# Substitutions in a minibinder against an ArsR family regulator

The starting design is a 68-residue helical minibinder, and its target is an ArsR family transcriptional regulator from an unclassified Boseongicola. All structures and binding effects here come from computer models rather than measurements.

Starting design: MSRRAFDLVMALHRLQAGSNPEELRRAAARLTDADLDAVVRELLGPDESFDEPMYRALYEELERRRAA

Target, possibly one domain of the full protein: MSSIKQLQRADARLVILRVLSQDRGYSANHRILRISIDQLAAITLNDDQVKEHLSWLEDRGAVTTDSVPPFTLAKLTDYGLSLAEGHATLDGVSRPRPDQL

Computed backbone of the complex, before any changes:
């Protein structure tokens, strides 16, 4: 995997965490997340690629997911919130810049 | 979609937990026809439905424009 692709994956994952952290219920469906990744990071993903990122984050305890067809719903964990706020780090997730906090 | 349309969708998403239906309707009405079509296509497939206040507001606005 190229270094650009690894950066894109890390940036997409941060967008997921940031969008969830800004929601009152700390949740969003995968299509809200897909449009957010496109608009905020200029990364175009399909639904399966977004769901792969959610699974990756869930395996590491940053989010939980639930199937509510036609959607996958993601919810932020306490650890995921610490990543979104820059209070913790995780290899494979970009760190928020100061202007994002 | 346009950045303006994205900002409106995200505002709708953030509002839905505490907003009354009229606030959501007014926000959806601010989308141009092209932006409304793009937003619905990006968020829902043609045969899909989802009963949340944001999605209901987008559907109702689309139907309102089709009836006019």
């Amino acid at each position: 995997m190229s270094s650009i692709k690894q950066l894109q994956r890390a940036d997409a994952r941060l967008v997921i965490l940031r969008v969830l952290s800004q929601d009152r219920g700390y949740s969003a469906n995968h299509r809200i997340l897909r449009i957010s990744i496109d608009q905020l990071a200029a990364i175009t993903l399909n639904d399966d690629q977004v769901k792969e990122h959610l699974s990756w984050l869930e395996d590491r305890g940053a989010v939980t997911t639930d199937s509510v067809p036609p959607f996958t719903l993601a919810k932020l964990t306490d650890y995921g919130l610490s990543l979104a706020e820059g209070h913790a780090t995780l290899d494979g997730v970009s760190r928020p810049r100061p202007d994002q906090l | 979609m346009s950045r303006r349309a994205f900002d409106l969708v995200m505002a709708l998403h953030r509002l839905q937990a505490g907003s009354n239906p009229e606030e959501l309707r007014r926000a959806a009405a601010r989308l141009t026809d092209a932006d409304l079509d793009a937003v619905v296509r990006e968020l829902l497939g043609p045969d899909e439905s989802f009963d949340e206040p944001m999605y209901r507001a987008l559907y109702e606005e689309l139907e309102r424009r089709r009836a006019a």

The binder's first helix lies along a helical stretch of the target. Binder Phe6 rests against target Ile35, Ser36, Gln39 and Leu40, binder Met10 meets target Ile32, and binder His13 hydrogen-bonds to target Asp23. From the third helix, Glu42 pairs with target Arg34, while Leu43 sits against target Arg31, Ile32 and Ile35. The following loop brings Glu48 and Phe50 to the patch around target Pro70 and Phe71, and the fourth helix adds Met54 and Tyr55.

Each variant is made from the best design so far, the incumbent, and compared with it.

1. Phe50 to Ser changes a binder loop residue whose ring lies against target Val68, Pro70 and Phe71. The modeled complex is likely tighter than with the starting design, and this variant becomes the incumbent. Ser50 keeps only the contact with Phe71, and binder Leu43 loses its packing against target Ile32. Lost contacts do not explain a gain, though a small polar residue may let the loop settle more comfortably.

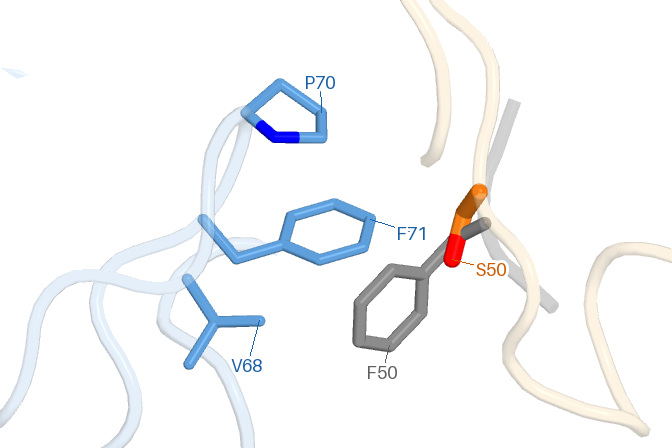
Phe50 to Ser, with the old side chain in gray, the new one in orange, and target Val68, Pro70 and Phe71 in blue. Throughout, dashed lines are the polar contacts of just the one model drawn; a bond that most other predictions lack is treated as absent in the text.

2. Glu42 to Pro replaces the third-helix residue that forms a salt bridge with target Arg34. Predicted binding strength seems far lower than for the incumbent. The binder finds no reliable placement on the target. Proline has neither a charge nor a backbone amide hydrogen, and in this sequence either difference could matter.

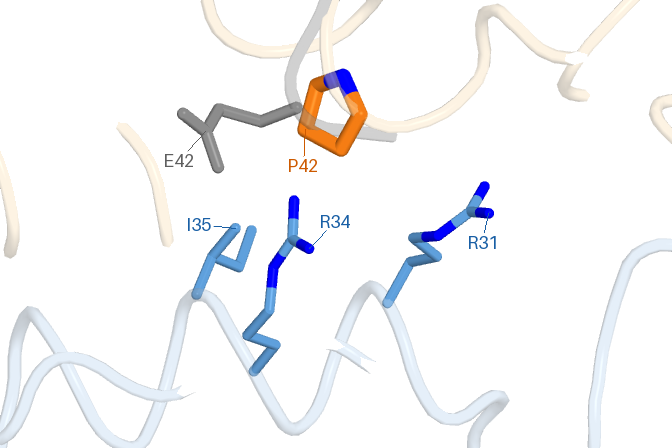
Glu42 to Pro, laid onto the earlier design's pose beside target Arg31, Arg34 and Ile35.

3. Leu24 to Ala shortens a side chain in the binder's second helix that has no lasting contact with the target. When it is modeled, the complex is greatly destabilized, and the binding arrangement becomes uncertain. Interface contacts offer no explanation, but the leucine may help hold the binder's own helices together.

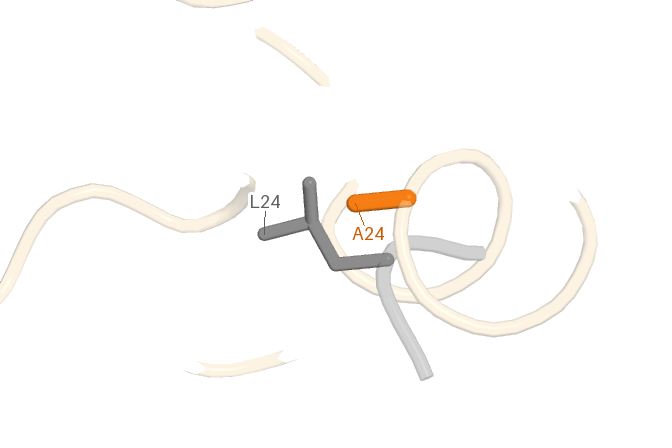
Leu24 to Ala, with no target residue near enough to draw.

4. Ser50 to Asp comes with Tyr55 to Ala. Both original residues touch target Phe71, and Tyr55 also hydrogen-bonds to target Asn29. With this pair, the binder is expected to bind far less avidly. No dependable complex emerges. Removing the tyrosine ring could be responsible, as could placing a negative charge beside the target's phenylalanine.

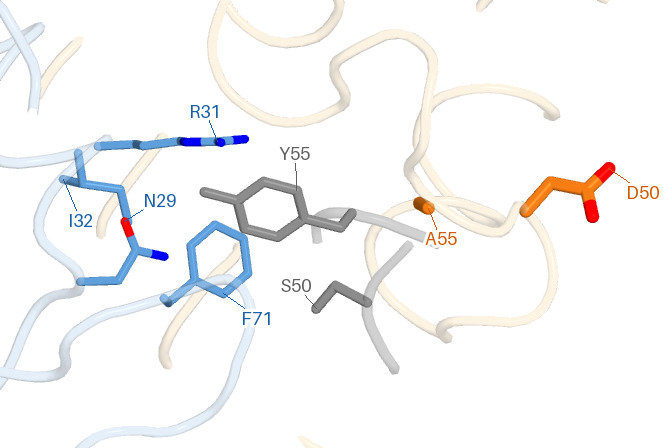
Tyr55 to Ala and Ser50 to Asp, with target Asn29, Arg31, Ile32 and Phe71.

5. Leu44 to Gln and Tyr55 to Leu alter a loop residue and a fourth-helix residue that both lean on target Phe71. The variant is predicted to bind much worse, and its position on the target is unresolved. Glutamine makes a greasy contact polar, while leucine cannot reproduce the tyrosine's hydrogen bond to target Asn29. Either may contribute.

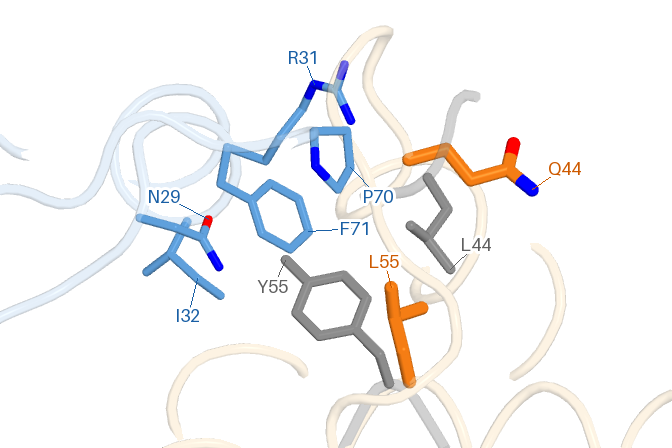
Tyr55 to Leu and Leu44 to Gln, overlaid on the earlier pose with target Asn29, Arg31, Ile32, Pro70 and Phe71.

6. Phe6 to Ala changes the ring lying on target Ile35, Ser36, Gln39 and Leu40, and Glu42 to Lys changes the partner of target Arg34. Introduced together, they severely impair predicted binding. The model cannot place the binder with any certainty. Alanine would cover much less of the target helix, and lysine would face a like charge, but the two effects cannot be separated.

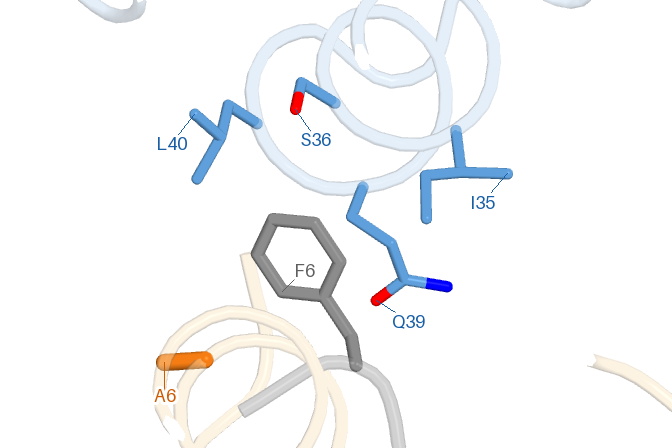
Phe6 to Ala, superimposed on the earlier pose with target Ile35, Ser36, Gln39 and Leu40.

7. His13 to Gln is paired with Tyr55 to Pro. Binder His13 hydrogen-bonds to target Asp23 and the Ser27 backbone and touches Ala28, while binder Tyr55 engages target Asn29 and Phe71. The computed complex is likely far looser than the incumbent's, with no well-defined docking. Glutamine may miss the histidine's bonding geometry, and proline may distort the fourth helix as well as removing the aromatic ring.

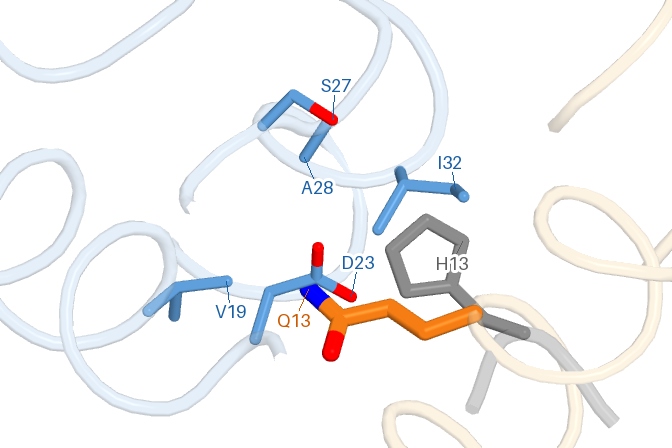
His13 to Gln, with target Val19, Asp23, Ser27, Ala28 and Ile32.

8. Ser49 to Tyr enlarges a loop residue that grazes target Pro70, and Tyr55 to Asn shrinks the partner of target Asn29 and Phe71. Modeled binding strength seems lower than for the incumbent. Tyr49 finds no stable contact, and Asn55 only brushes the old partners. Binder Leu43 regains target Ile32, but binder Leu44 leaves Phe71. Thinner packing around Phe71 is a plausible cause.

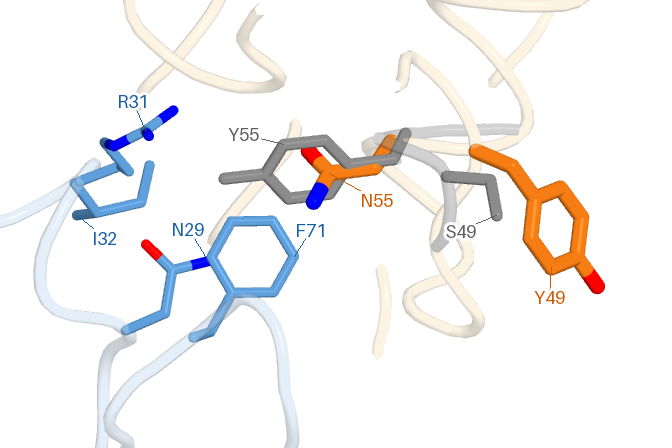
Tyr55 to Asn and Ser49 to Tyr, with target Asn29, Arg31, Ile32 and Phe71.

9. Met54 to Trp puts a large aromatic group where the binder's fourth helix meets target Ile32. In the model, the complex is strongly destabilized. Trp54 still lies against Ile32, so the contacts do not account for the drop. Its rigid rings may fit the space less well than flexible methionine.

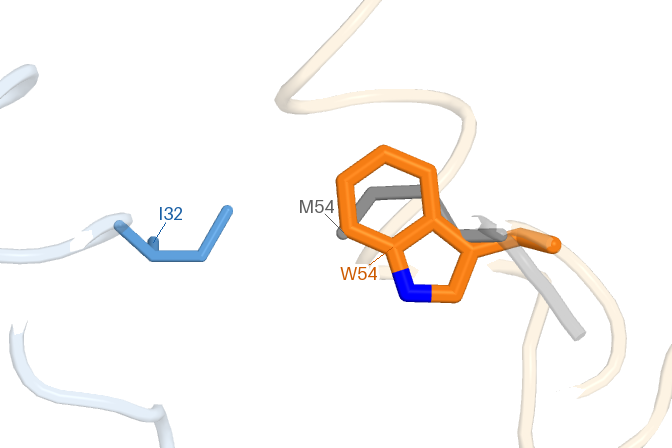
Met54 to Trp beside target Ile32.

10. Met54 to Ala trims the same neighbor of target Ile32 to a methyl group. The prediction is that the binder may well bind far less avidly, and no clear bound arrangement appears. Together with the tryptophan result, this suggests that the position suits a medium-sized, adaptable side chain, whether for the interface or for the binder's own fold.

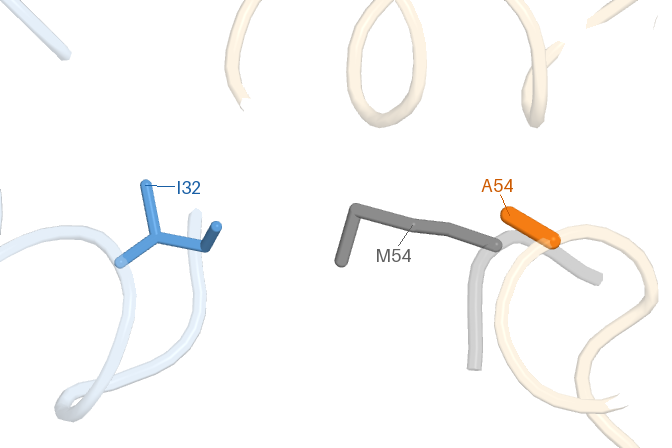
Met54 to Ala beside target Ile32.

11. Glu42 to Pro now comes with Ser49 to Val, changing the salt-bridge partner of target Arg34 and the loop residue at the edge of target Pro70. The variant probably binds better, as modeled, and becomes the incumbent. Pro42 makes a backbone hydrogen bond to Arg34, and Val49 skims target Pro69 and Pro70. Packing fades between binder Leu43 and target Ile35, and between binder Met54 and target Ile32. Since the proline alone fared so poorly in variant 2, valine makes the difference here, perhaps by restricting the loop's shape. Whether the proline adds anything is unknown.

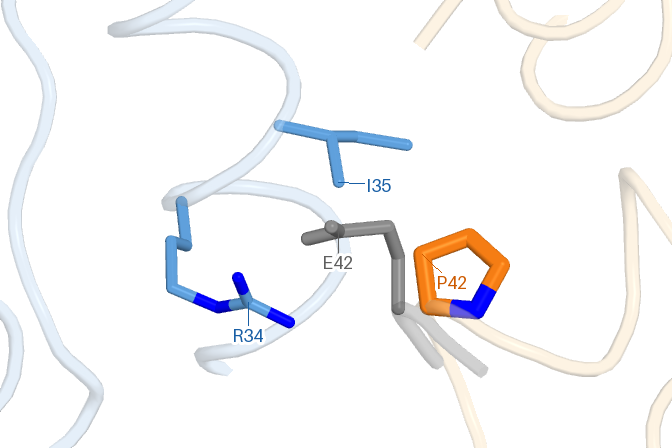
Glu42 to Pro, with target Arg34 and Ile35.

12. Phe6 to Tyr adds a hydroxyl to the ring on target Ile35, Ser36, Gln39 and Leu40, while Ser19 to Gly alters a loop residue with no persistent target contact. Together they improve predicted binding, and both are carried forward in the new incumbent. Tyr6 gives up Leu40, keeps the other contacts and hydrogen-bonds to Ser36. Gly19 stays off the interface. The new bond may help, or glycine may ease the turn after the first helix.

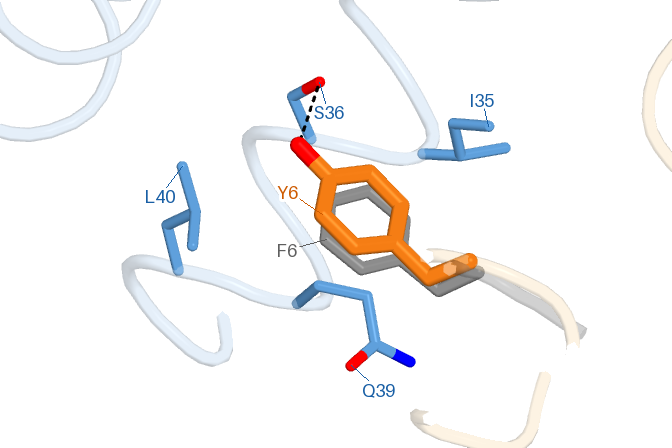
Phe6 to Tyr, with target Ile35, Ser36, Gln39 and Leu40.

13. Pro42 to Ser accompanies Ser50 to Asn. In the incumbent, Pro42 only lightly touches target Arg31, Arg34 and Ile35, and Ser50 rests on target Phe71. The predicted complex is likely much looser, and the binder has no settled position. Serine may relax a useful backbone constraint, or asparagine may fit poorly beside Phe71.

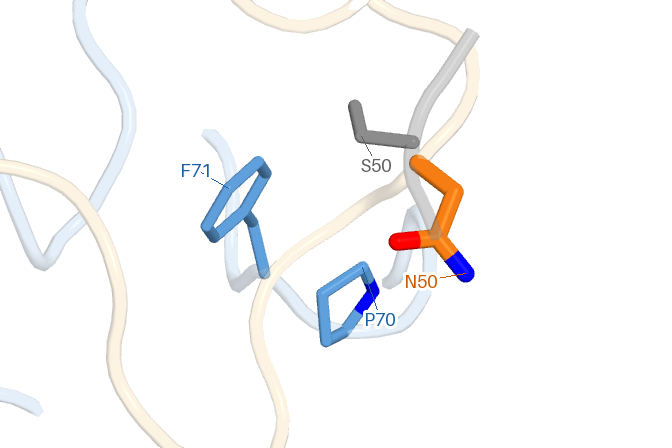
Ser50 to Asn, laid onto the earlier pose with target Pro70 and Phe71.

14. Ser2 to Thr adds a methyl group near the binder's N terminus, at a residue that just reaches target Gln39. Computed binding strength seems level with the incumbent, which is retained. Thr2 makes the same glancing contact, as might be expected for a conservative substitution at the rim of an interface.

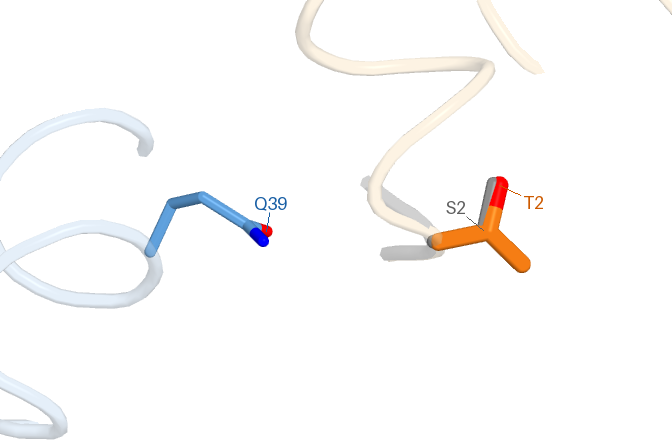
Ser2 to Thr beside target Gln39.

15. Val49 to Ala and Met54 to Phe change residues in light contact with the target, the first at Pro69 and Pro70 and the second at Ile32. When the pair is modeled, the complex is greatly destabilized. Ala49 grazes only Pro70, Phe54 holds no consistent contact, and binder Glu52 loses a hydrogen bond to target Asn29. Either substitution might shift the loop leading into the fourth helix.

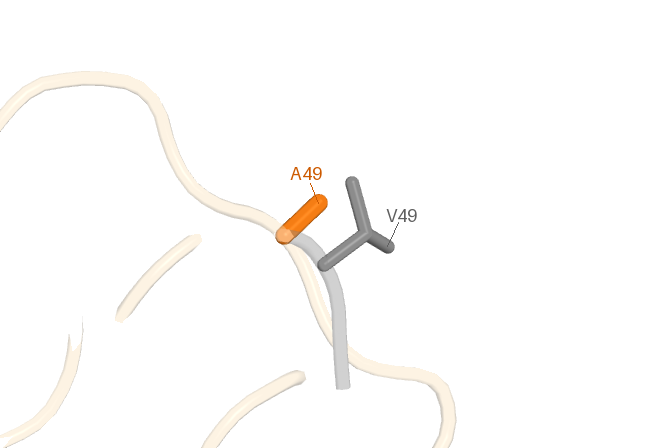
Val49 to Ala, with no target residue close enough to be shown.

16. Tyr6 to Phe removes the hydroxyl from the residue bonded to target Ser36, and Ala17 to Ser adds one where the first helix brushes target Asp23, Arg24 and Gly25. The variant is predicted to bind about equally, so the incumbent stays. Phe6 loses the hydrogen bond but recovers target Leu40, and Ser17 hydrogen-bonds to Asp23. The changes may offset each other, or each may matter little.

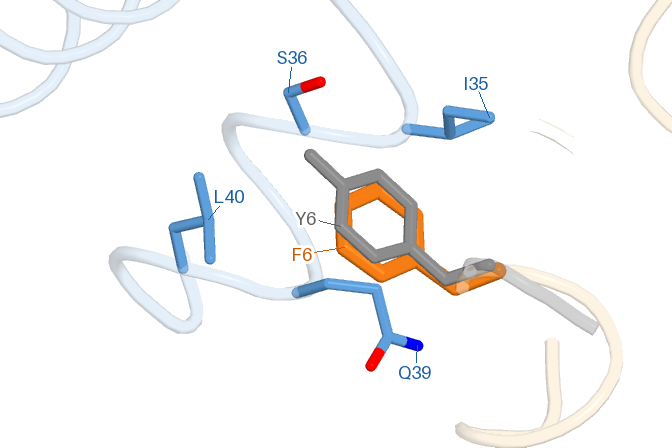
Tyr6 to Phe, with target Ile35, Ser36, Gln39 and Leu40.

17. Leu43 to Glu puts a charge on the third-helix residue that lies against target Arg31 and shares a backbone hydrogen bond with it. In this binder, the substitution sharply impairs predicted binding, leaving no trustworthy placement. Although glutamate can pair with arginine, this site is also near target Ile32 and Ile35, and burying a carboxylate there is probably costly.

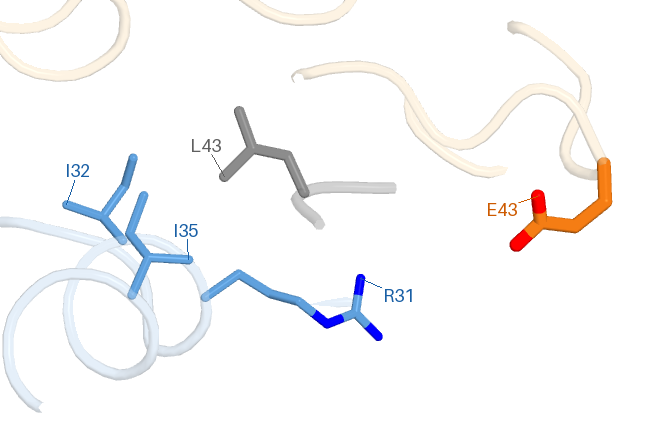
Leu43 to Glu, overlaid on the earlier pose with target Arg31, Ile32 and Ile35.

18. Val9 to Arg replaces a first-helix contact with target Ile35, and Glu48 to Arg replaces the loop residue that forms a salt bridge with target Arg31 and touches Pro70. The modeled complex is likely far looser than the incumbent's, and its geometry is uncertain. Arg9 may crowd a hydrophobic contact, and Arg48 may repel Arg31, though neither is tested alone.

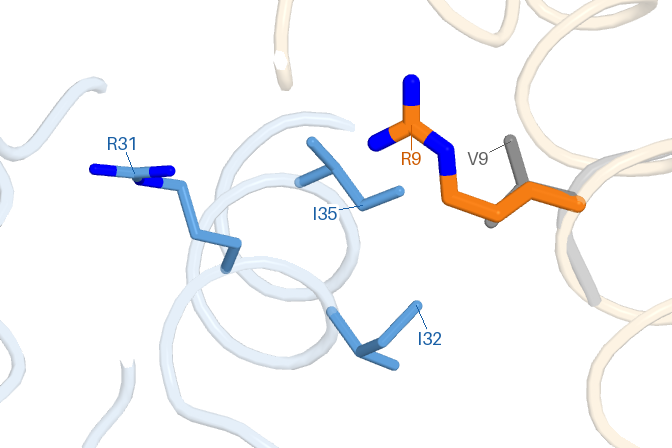
Val9 to Arg, superimposed on the earlier pose with target Arg31, Ile32 and Ile35.

The best design overall is variant 12, which is predicted to bind far better than the start and has a confidently modeled interface. It carries Phe6 to Tyr, Ser19 to Gly, Glu42 to Pro, Ser49 to Val and Phe50 to Ser.

Final design: MSRRAYDLVMALHRLQAGGNPEELRRAAARLTDADLDAVVRPLLGPDEVSDEPMYRALYEELERRRAA

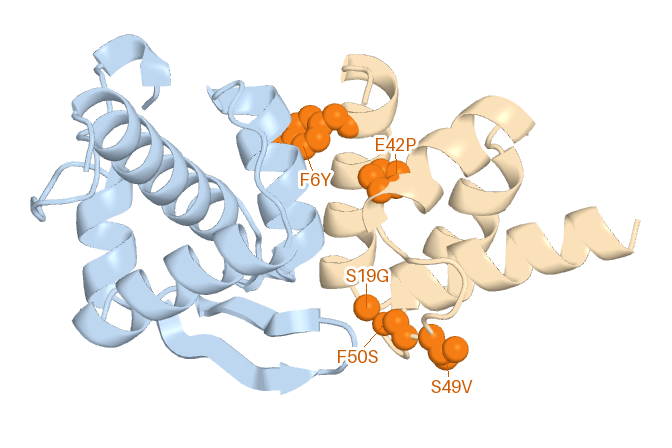
The whole final complex, with the target in pale blue, the binder in pale orange, and side chains that differ from the start as orange spheres.

Along the target's helical face, the predictions favor hydrophobic cover edged with hydrogen bonds. That means an aromatic residue, Tyr or Phe, at binder position 6, with Val9 on target Ile35, Met10 on target Ile32, Met1 beside target Gln39 and His13 bonded to target Asp23. At target Arg31, they favor nonpolar Leu43 alongside acidic Glu48. Around target Phe71, they favor binder Leu44, a small Ser50 and aromatic Tyr55, which joins Glu52 in hydrogen-bonding to target Asn29. Several of these preferences rest on paired substitutions or on modeled contacts alone.

The predictions also favor keeping residues with little or no target contact: Leu24, a medium-sized Met54, and Val49 when position 42 is proline. They argue against a negative charge at 43 and against very small or bulky side chains at 54. More tentatively, they argue against removing the rings at 6 and 55 or placing positive charges opposite the target's arginines.